Client: The target is a restriction endonuclease from Ignavibacteria, possibly just one domain of it: MELEIETLQKVLNNLVKEYQKNPIEYFYEEDIRADLLIKLRSENIFDIALPITKKNEWLGDYVEILGDVINISGIKAEYPSNTRFDIAYIKPNNEKNHYIFECPFAIEIKLSQKDSKNRDFKLDIEKLLNYKTQHPNFIGIAIDFEQSPVIKKEDLDKNYGNFKMTEFKKGIEISKGLINYFFITKKEIFGGNPKTVTEAYN

The starting nanobody is: EVQLVESGGGLVQTGGSLRLSCTASGSILRFNFMGWYRQVPGTQYELVAGIFGDGGTRYEDSVKGRFTISRDNAKNTLYLQMNSLKPEDTGMYYCAGLLRGGKGPSWGQGTQVTVSS

In silico complex, binder last:
């Protein structure tokens, strides 16, 4: 497991602990996205180095740089422009222009209520899978935070019965396989990290 | 904190070759970027050649095809192979690196390269 994935997994588990301790802290999905974005951008392992030209005057006296190279965070919101993952990690493509980026992982987040149909979360999973077909090394993560304190496994099975779900008693585990999907209740973590389509469906 | 120490500079005739080395006191994998800079007295520093953490390279136009940047991760050493040297290549050459999460660069003390006619 790469150090970036270990760090991502640690950050996600910290967020899950905070959610489960006090779910009412999060009124809106945007509250969760903002917290996660801030936590990930604070991890320097996700910094990327970008070359700039001496003619790029928007960086004038504002930024102290190593000659023509600066650090920025590789963690972006709503990226890339045509896909708009909630949170993406990007890295330069070294075989081309350093402003052409690959996306090693991305995260889709939902905040759901008990009577929700959860159709949008299924669309998030499909969006991540579609991107994976064109980018085999991509790691997709979909996380649904269940707002209702009374939600049970049976309710999740009713809404998501096509996806295989198990309990993650020791926290979220991210795999380099097909997809990672998680449902965070008040006390439990359900989901899957299958390597193949056969492993992902009941 | 990582320290950088350059070596391999010297006096060489036009058309000659030199290989500069930059040894880090720790793992060079901690750098997002490492590069060789040069300065002619009374001038600004110029990036001569750079290598990014993913292995991508960048060269100043005047050295493309003549200079090659490389690294040996096991030895924690950055190299600059300098071929077909010209008098215009004369200057103080510095190894520099941008650590992941660093606020500023780590610099070596420099090594002099002098190319005689």
């Amino acid at each position: 497991m790469e150090l970036e994935i270990e760090t991502l997994q640690k950050v996600l588990n910290n967020l899950v602990k905070e959610y489960q301790k006090n779910p009412i802290e999060y009124f809106y999905e945007e509250d969760i996205r903002a917290d996660l974005l801030i936590k990930l951008r604070s991890e320097n392992i996700f910094d990327i180095a970008l070359p700039i030209t001496k003619k790029n005057e928007w960086l004038g006296d504002y930024v102290e740089i190593l000659g023509d190279v600066i650090n920025i965070s590789g963690i972006k919101a709503e990226y890339p422009s045509n896909t708009r993952f909630d949170i993406a990690y990007i890295k330069p493509n070294n075989e081309k222009n350093h402003y052409i980026f690959e996306c090693p992982f991305a995260i889709e987040i939902k905040l759901s209520q008990k009577d929700s149909k959860n159709r949008d979360f299924k669309l998030d999973i499909e969006k991540l899978l579609n991107y994976k077909t064109q980018h085999p090394n991509f790691i997709g993560i979909a996380i649904d935070f269940e707002q209702s304190p009374v939600i049970k496994k049976e309710d999740l099975d009713k809404n998501y019965g096509n996806f295989k779900m198990t309990e993650f008693k020791k926290g979220i585990e991210i795999s380099k396989g097909l997809i990672n999907y998680f449902f965070i209740t008040k006390k439990e973590i359900f989901g899957g990290n299958p390597k193949t389509v056969t492993e992902a469906y009941n | 904190e990582v320290q950088l120490v350059e070596s391999g500079g010297g006096l060489v005739q036009t058309g000659g070759s030199l290989r500069l080395s930059c040894t880090a006191s720790g793992s060079i994998l901690r750098f997002n970027f490492m590069g060789w800079y040069r300065q002619v007295p009374g001038t600004q520093y110029e990036l001569v050649a750079g290598i990014f953490g993913d292995g991508g390279t960048r060269y100043e136009d005047s050295v493309k095809g003549r200079f090659t940047i490389s690294r040996d991760n096991a030895k924690n050493t950055l190299y600059l192979q300098m071929n077909s040297l010209k008098p215009e290549d004369t200057g103080m050459y510095y190894c520099a690196g941008l650590l992941r999460g660093g606020k500023g660069p780590s610099w070596g003390q420099g090594t002099q390269v002098t190319v005689s006619s």

Consultant: All structures here are predictions, and every binding outcome is computed from them rather than measured.

Client: The first trial is R58I in the binder's CDR2, numbering sequentially along each chain. What does it do?

Consultant: The starting design cannot be placed reliably on the target, so R58 has no contacts to describe. The calculation favors the mutation, and it becomes the baseline. I58 rests against target P51 and H98, whose rings probably suit a compact hydrophobic side chain better than a long, charged one.

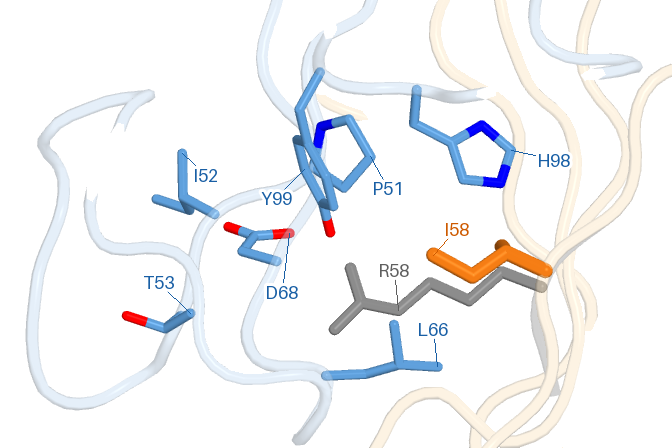
Binder R58I near target P51, L66 and H98, with the old side chain in gray, the new one in orange and target residues in blue. Only one of the repeated predictions is pictured each time, with dashes for its possible hydrogen bonds; the text follows the consensus of the predictions, so the two can differ.

Client: What about R100Y in CDR3?

Consultant: R100 only grazes target N44, I45, D47 and N71. With tyrosine, predicted binding is reduced, and the binder no longer has a dependable placement. Arginine's flexibility, or its positive charge near D47, may matter more than those light contacts suggest.

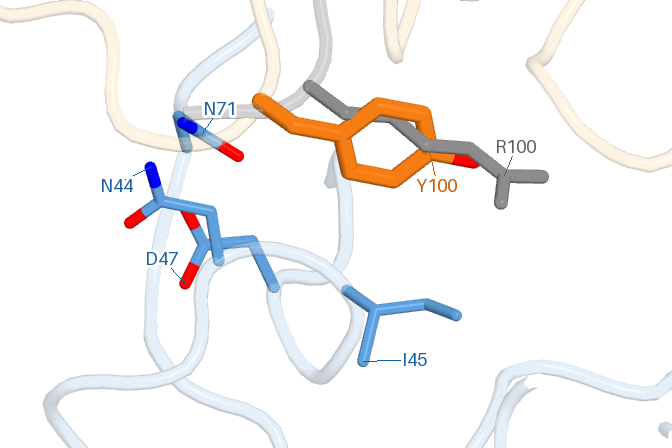
Binder R100Y with target N44, I45, D47 and N71.

Client: F52Y adds just a hydroxyl in CDR2. How does it fare?

Consultant: F52 lies against target A49, P51, N94 and H98. The mutation is strongly disfavored by the calculation, which finds no convincing arrangement for the complex. The ring is probably enclosed too closely to accommodate a polar group that needs room and a hydrogen-bond partner.

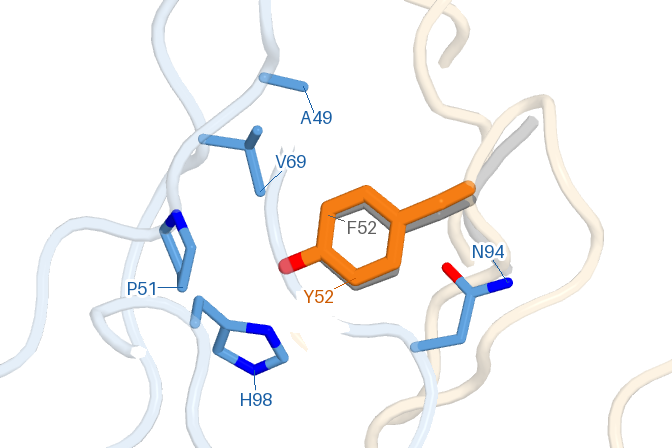
Binder F52Y among target A49, P51, V69, N94 and H98.

Client: How about G102S+P105K, both in CDR3?

Consultant: G102 brushes target N71, and P105 makes no lasting contact. Predicted binding is greatly improved, so both join R58I in the baseline. The S102 backbone hydrogen-bonds to N71, while K105 forms a salt bridge with target D68 and a hydrogen bond to the backbone of target V69. Binder Y37 also gains a hydrogen bond to D68, and binder F52 reaches V69. Complementing that acidic stretch of strand plausibly helps, though neither mutation can take the credit alone.

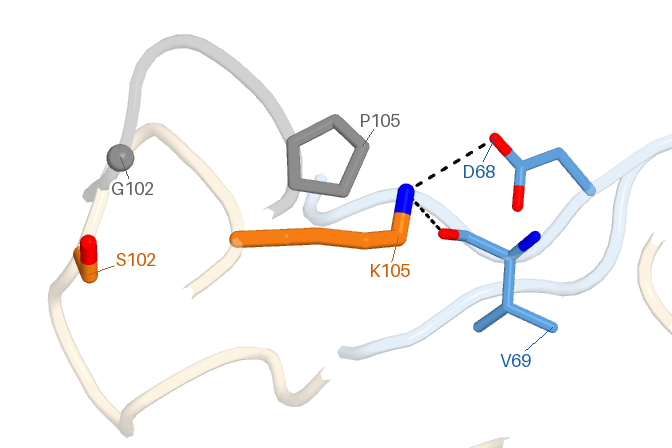
Binder G102S+P105K with target D68 and V69.

Client: What happens with F33Y+I58F?

Consultant: F33, in CDR1, touches target V69, while I58 now sits against target P51, L66 and H98. The pair leaves predicted binding sharply reduced. Y33 still meets V69, but F58 trades the isoleucine's partners for V69, and binder framework residue L47 loses L66. The larger ring may fit poorly at 58, although the added hydroxyl at 33 could also be responsible.

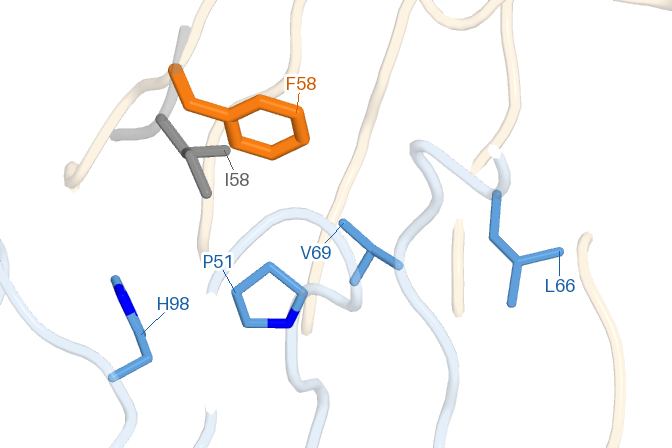
Binder I58F with target P51, L66, V69 and H98.

Client: And G56V+K105L?

Consultant: G56, in CDR2, skims target N94 and E95, and K105 holds target D68 and the V69 backbone. The calculation heavily disfavors this combination. V56 leans on E95, but L105 makes only faint contact with D68. Binder Y37 loses its hydrogen bond to D68, binder L47 leaves D68 too, and binder F52 leaves V69. New contacts form with target A49, E64 and G67, suggesting a shifted binder. Leucine cannot replace lysine's charge, which is a likely cost, but the valine may contribute.

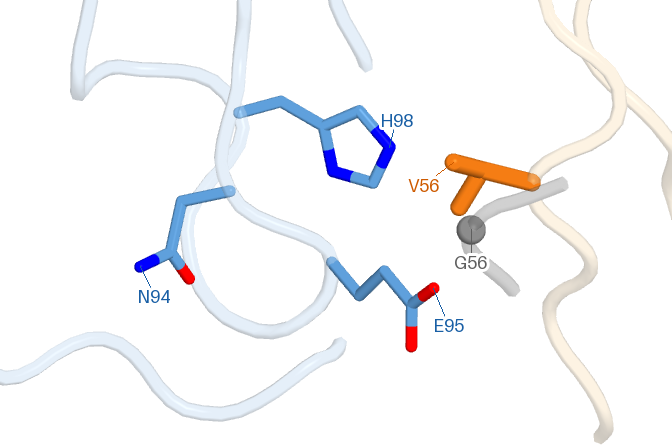
Binder G56V beside target N94, E95 and H98.

Client: How does I58H+L99Y compare with the baseline?

Consultant: I58 covers target P51, L66 and H98, whereas L99 in CDR3 touches target N71 only lightly. Predicted binding is reduced. Y99 makes a backbone hydrogen bond to N71, but H58 has no persistent partner, and binder L47 again loses L66. The more polar histidine may be a poor match for that patch, though the two effects cannot be separated.

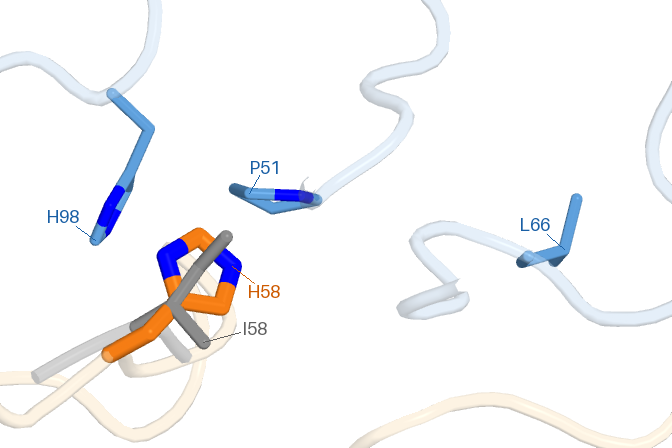
Binder I58H with target P51, L66 and H98.

Client: What comes of D54K+T57I in CDR2?

Consultant: D54 nestles against target N94 and hydrogen-bonds to its backbone, and the T57 backbone bonds to target H98. This pair is disfavored by the calculation. K54 finds a salt bridge with target E102 but also comes close to the like charge of target K91, and I57 merely grazes target E95. Losing the original hydrogen bonds, along with possible repulsion, may outweigh the new bridge.

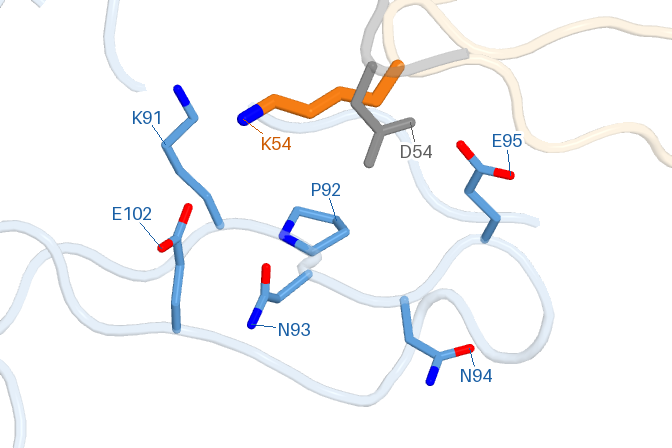
Binder D54K with target K91, N94, E95 and E102.

Client: What does the calculation make of I58F+L98Q?

Consultant: I58 has its usual partners, target P51, L66 and H98, and L98 in CDR3 lies along target V69, I70 and N71. Predicted binding is greatly reduced, and the binder's position becomes uncertain. Both trials containing I58F fare badly, which casts suspicion on it, but it never appears alone. Putting a polar glutamine against valine and isoleucine could also be costly.

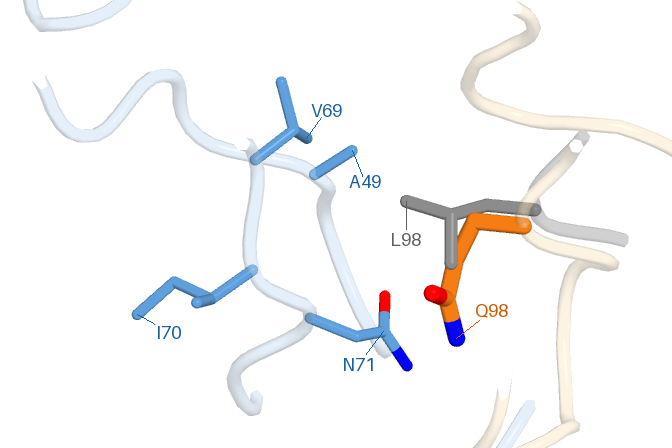
Binder L98Q with target A49, V69, I70 and N71.

Client: How does F33V do by itself?

Consultant: F33 rests on target V69. The calculation strongly disfavors valine here and yields no reliable binding geometry. Valine is hydrophobic too, so size or shape is the likelier issue: the ring may be needed to reach V69 or to support the neighboring binder loops.

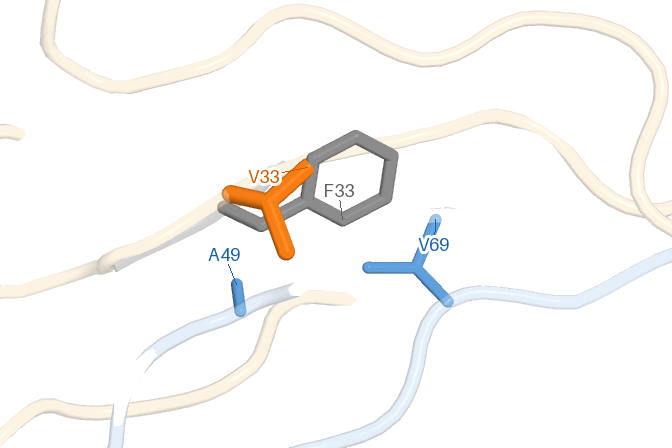
Binder F33V with target A49 and V69.

Client: What about L98I?

Consultant: L98 contacts target V69, I70 and N71. Predicted binding is essentially unchanged, so the baseline keeps leucine. I98 touches the same residues, as seems reasonable for a side chain of equal size and similar character. Binder K103 also picks up a salt bridge with target D47, without any evident net benefit.

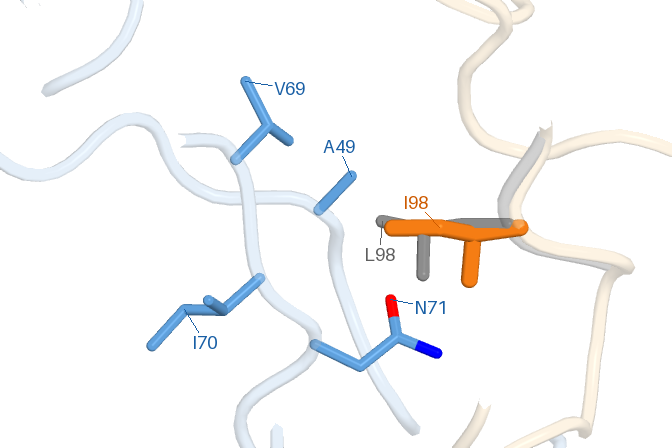
Binder L98I with target A49, V69, I70 and N71.

Client: And if G56M is the only mutation?

Consultant: G56 has just a glancing contact with target N94 and E95. Methionine is disfavored by the calculation, even though it settles against both of them and target H98. The contacts do not explain that. Perhaps the binder loop needs glycine's backbone freedom, which would also fit the trial containing G56V.

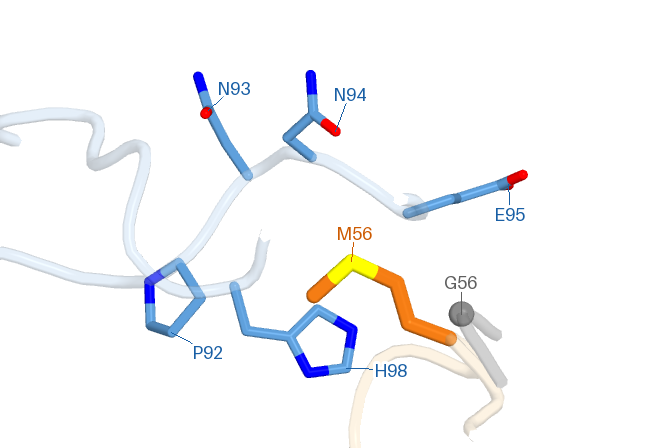
Binder G56M with target N94, E95 and H98.

Client: What happens with L98Y?

Consultant: Again, leucine starts against target V69, I70 and N71. The calculation shows no real preference, and the baseline stays as it is. Y98 keeps contact with I70 and N71 and hydrogen-bonds to the V69 backbone, while binder K105 loses its own bond to that backbone. Binder F33 gains contact with target A49. The gains and the loss may roughly cancel, and the site appears to have room for a ring.

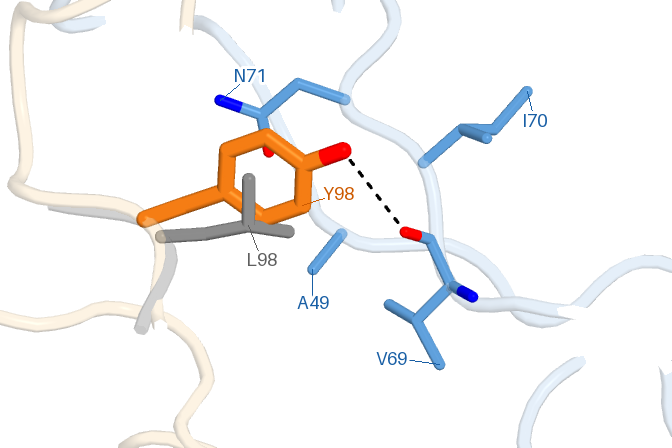
Binder L98Y with target A49, V69, I70 and N71.

Client: K103R swaps one positive residue for another in CDR3. Does it matter?

Consultant: In the baseline, K103 lies against target N44. Predicted binding is improved, and the mutation is carried forward. Yet R103 has no consistent contact with the target, so the contacts offer no explanation. An effect on the shape of the loop is possible, but speculative.

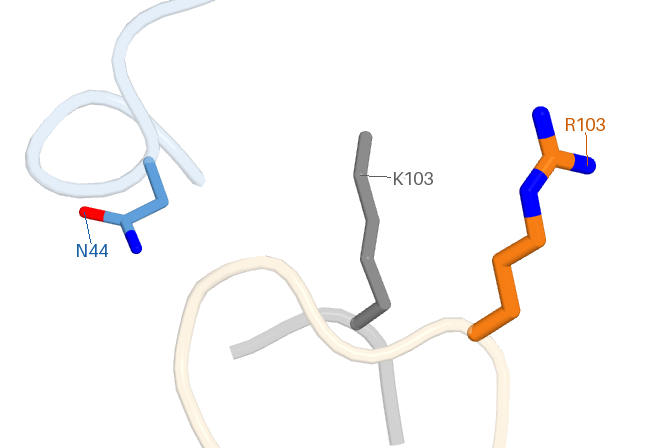
Binder K103R near target N44.

Client: How does G101Q fare on that baseline?

Consultant: The G101 backbone hydrogen-bonds to target D47. Glutamine is disfavored by the calculation. That bond disappears, and Q101 only brushes target N44. Binder F52 and D54 both lose target N94, with D54 moving to target E95 and H98, while binder R103 bonds to the backbone of target R41. Glycine probably permits a close approach to D47, and adding a side chain seems to shift the binder as far away as CDR2.

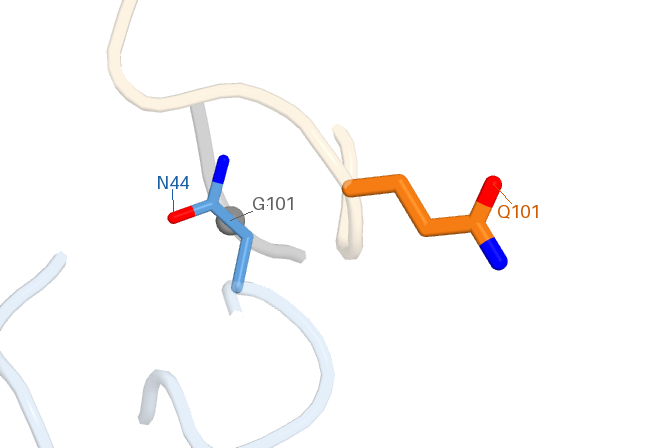
Binder G101Q near target N44, with the old binder laid onto the new pose.

Client: And N32E in CDR1?

Consultant: N32 hydrogen-bonds to target N71 and to the backbone of target D47. With glutamate, predicted binding is reduced. E32 makes only slight contact with target A49, and the backbones of binder L99 and S102 lose their bonds to N71, although binder R103 gains one to target N44. Asparagine's amide can donate hydrogen bonds, which a charged glutamate cannot, and extra negative charge near D47 may add to the cost.

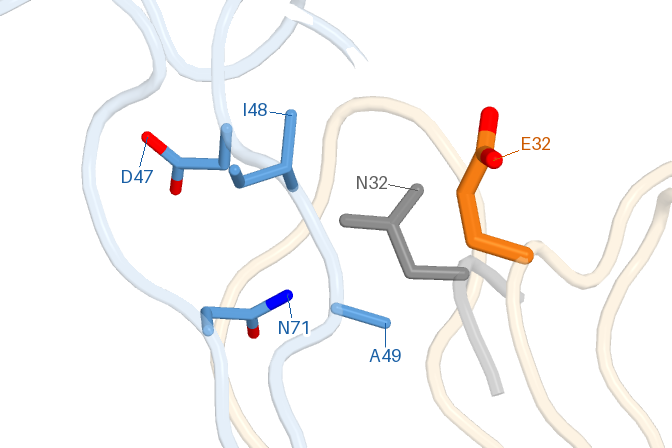
Binder N32E with target D47, I48, A49 and N71.

Client: Which design is best overall?

Consultant: The one carrying R58I+G102S+K103R+P105K. Its predicted binding is greatly improved over the start, although the modelled interface is only moderately confident.

Its sequence is: EVQLVESGGGLVQTGGSLRLSCTASGSILRFNFMGWYRQVPGTQYELVAGIFGDGGTIYEDSVKGRFTISRDNAKNTLYLQMNSLKPEDTGMYYCAGLLRGSRGKSWGQGTQVTVSS

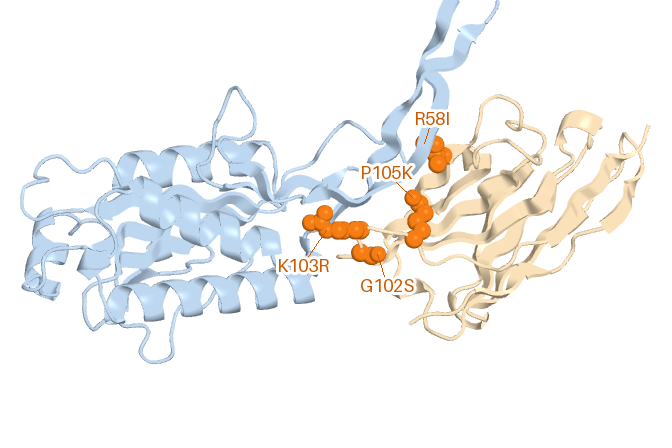
The whole final complex, with the target in pale blue, the binder in pale orange and the side chains that differ from the start as orange spheres.

Client: So what does this target want from a binder?

Consultant: The predictions favor hydrophobic coverage of target A49, P51, L66, V69 and H98, supplied by phenylalanines at binder positions 33 and 52 and isoleucine at 58. Binder position 98, along target V69 to N71, is more permissive, accepting leucine, isoleucine or tyrosine.

Around that core, they favor specific polar partners. Binder K105 and framework Y37 engage target D68, with binder L47 alongside. Binder N32 and the CDR3 backbone at 99, 101 and 102 bond to the region of target D47 and N71, while binder D54 and the T57 backbone hold target N94 and H98. Arginine is preferred at binder positions 100 and 103, for less clear reasons.

In the binder, the predictions argue against a hydroxyl on F52, valine at 33, glutamate at 32, tyrosine at 100, and replacing the glycines at 56 and 101. Other rings at 58, glutamine at 98, lysine at 54 and losing the charge at 105 also look unfavorable, though that evidence comes only from paired mutations.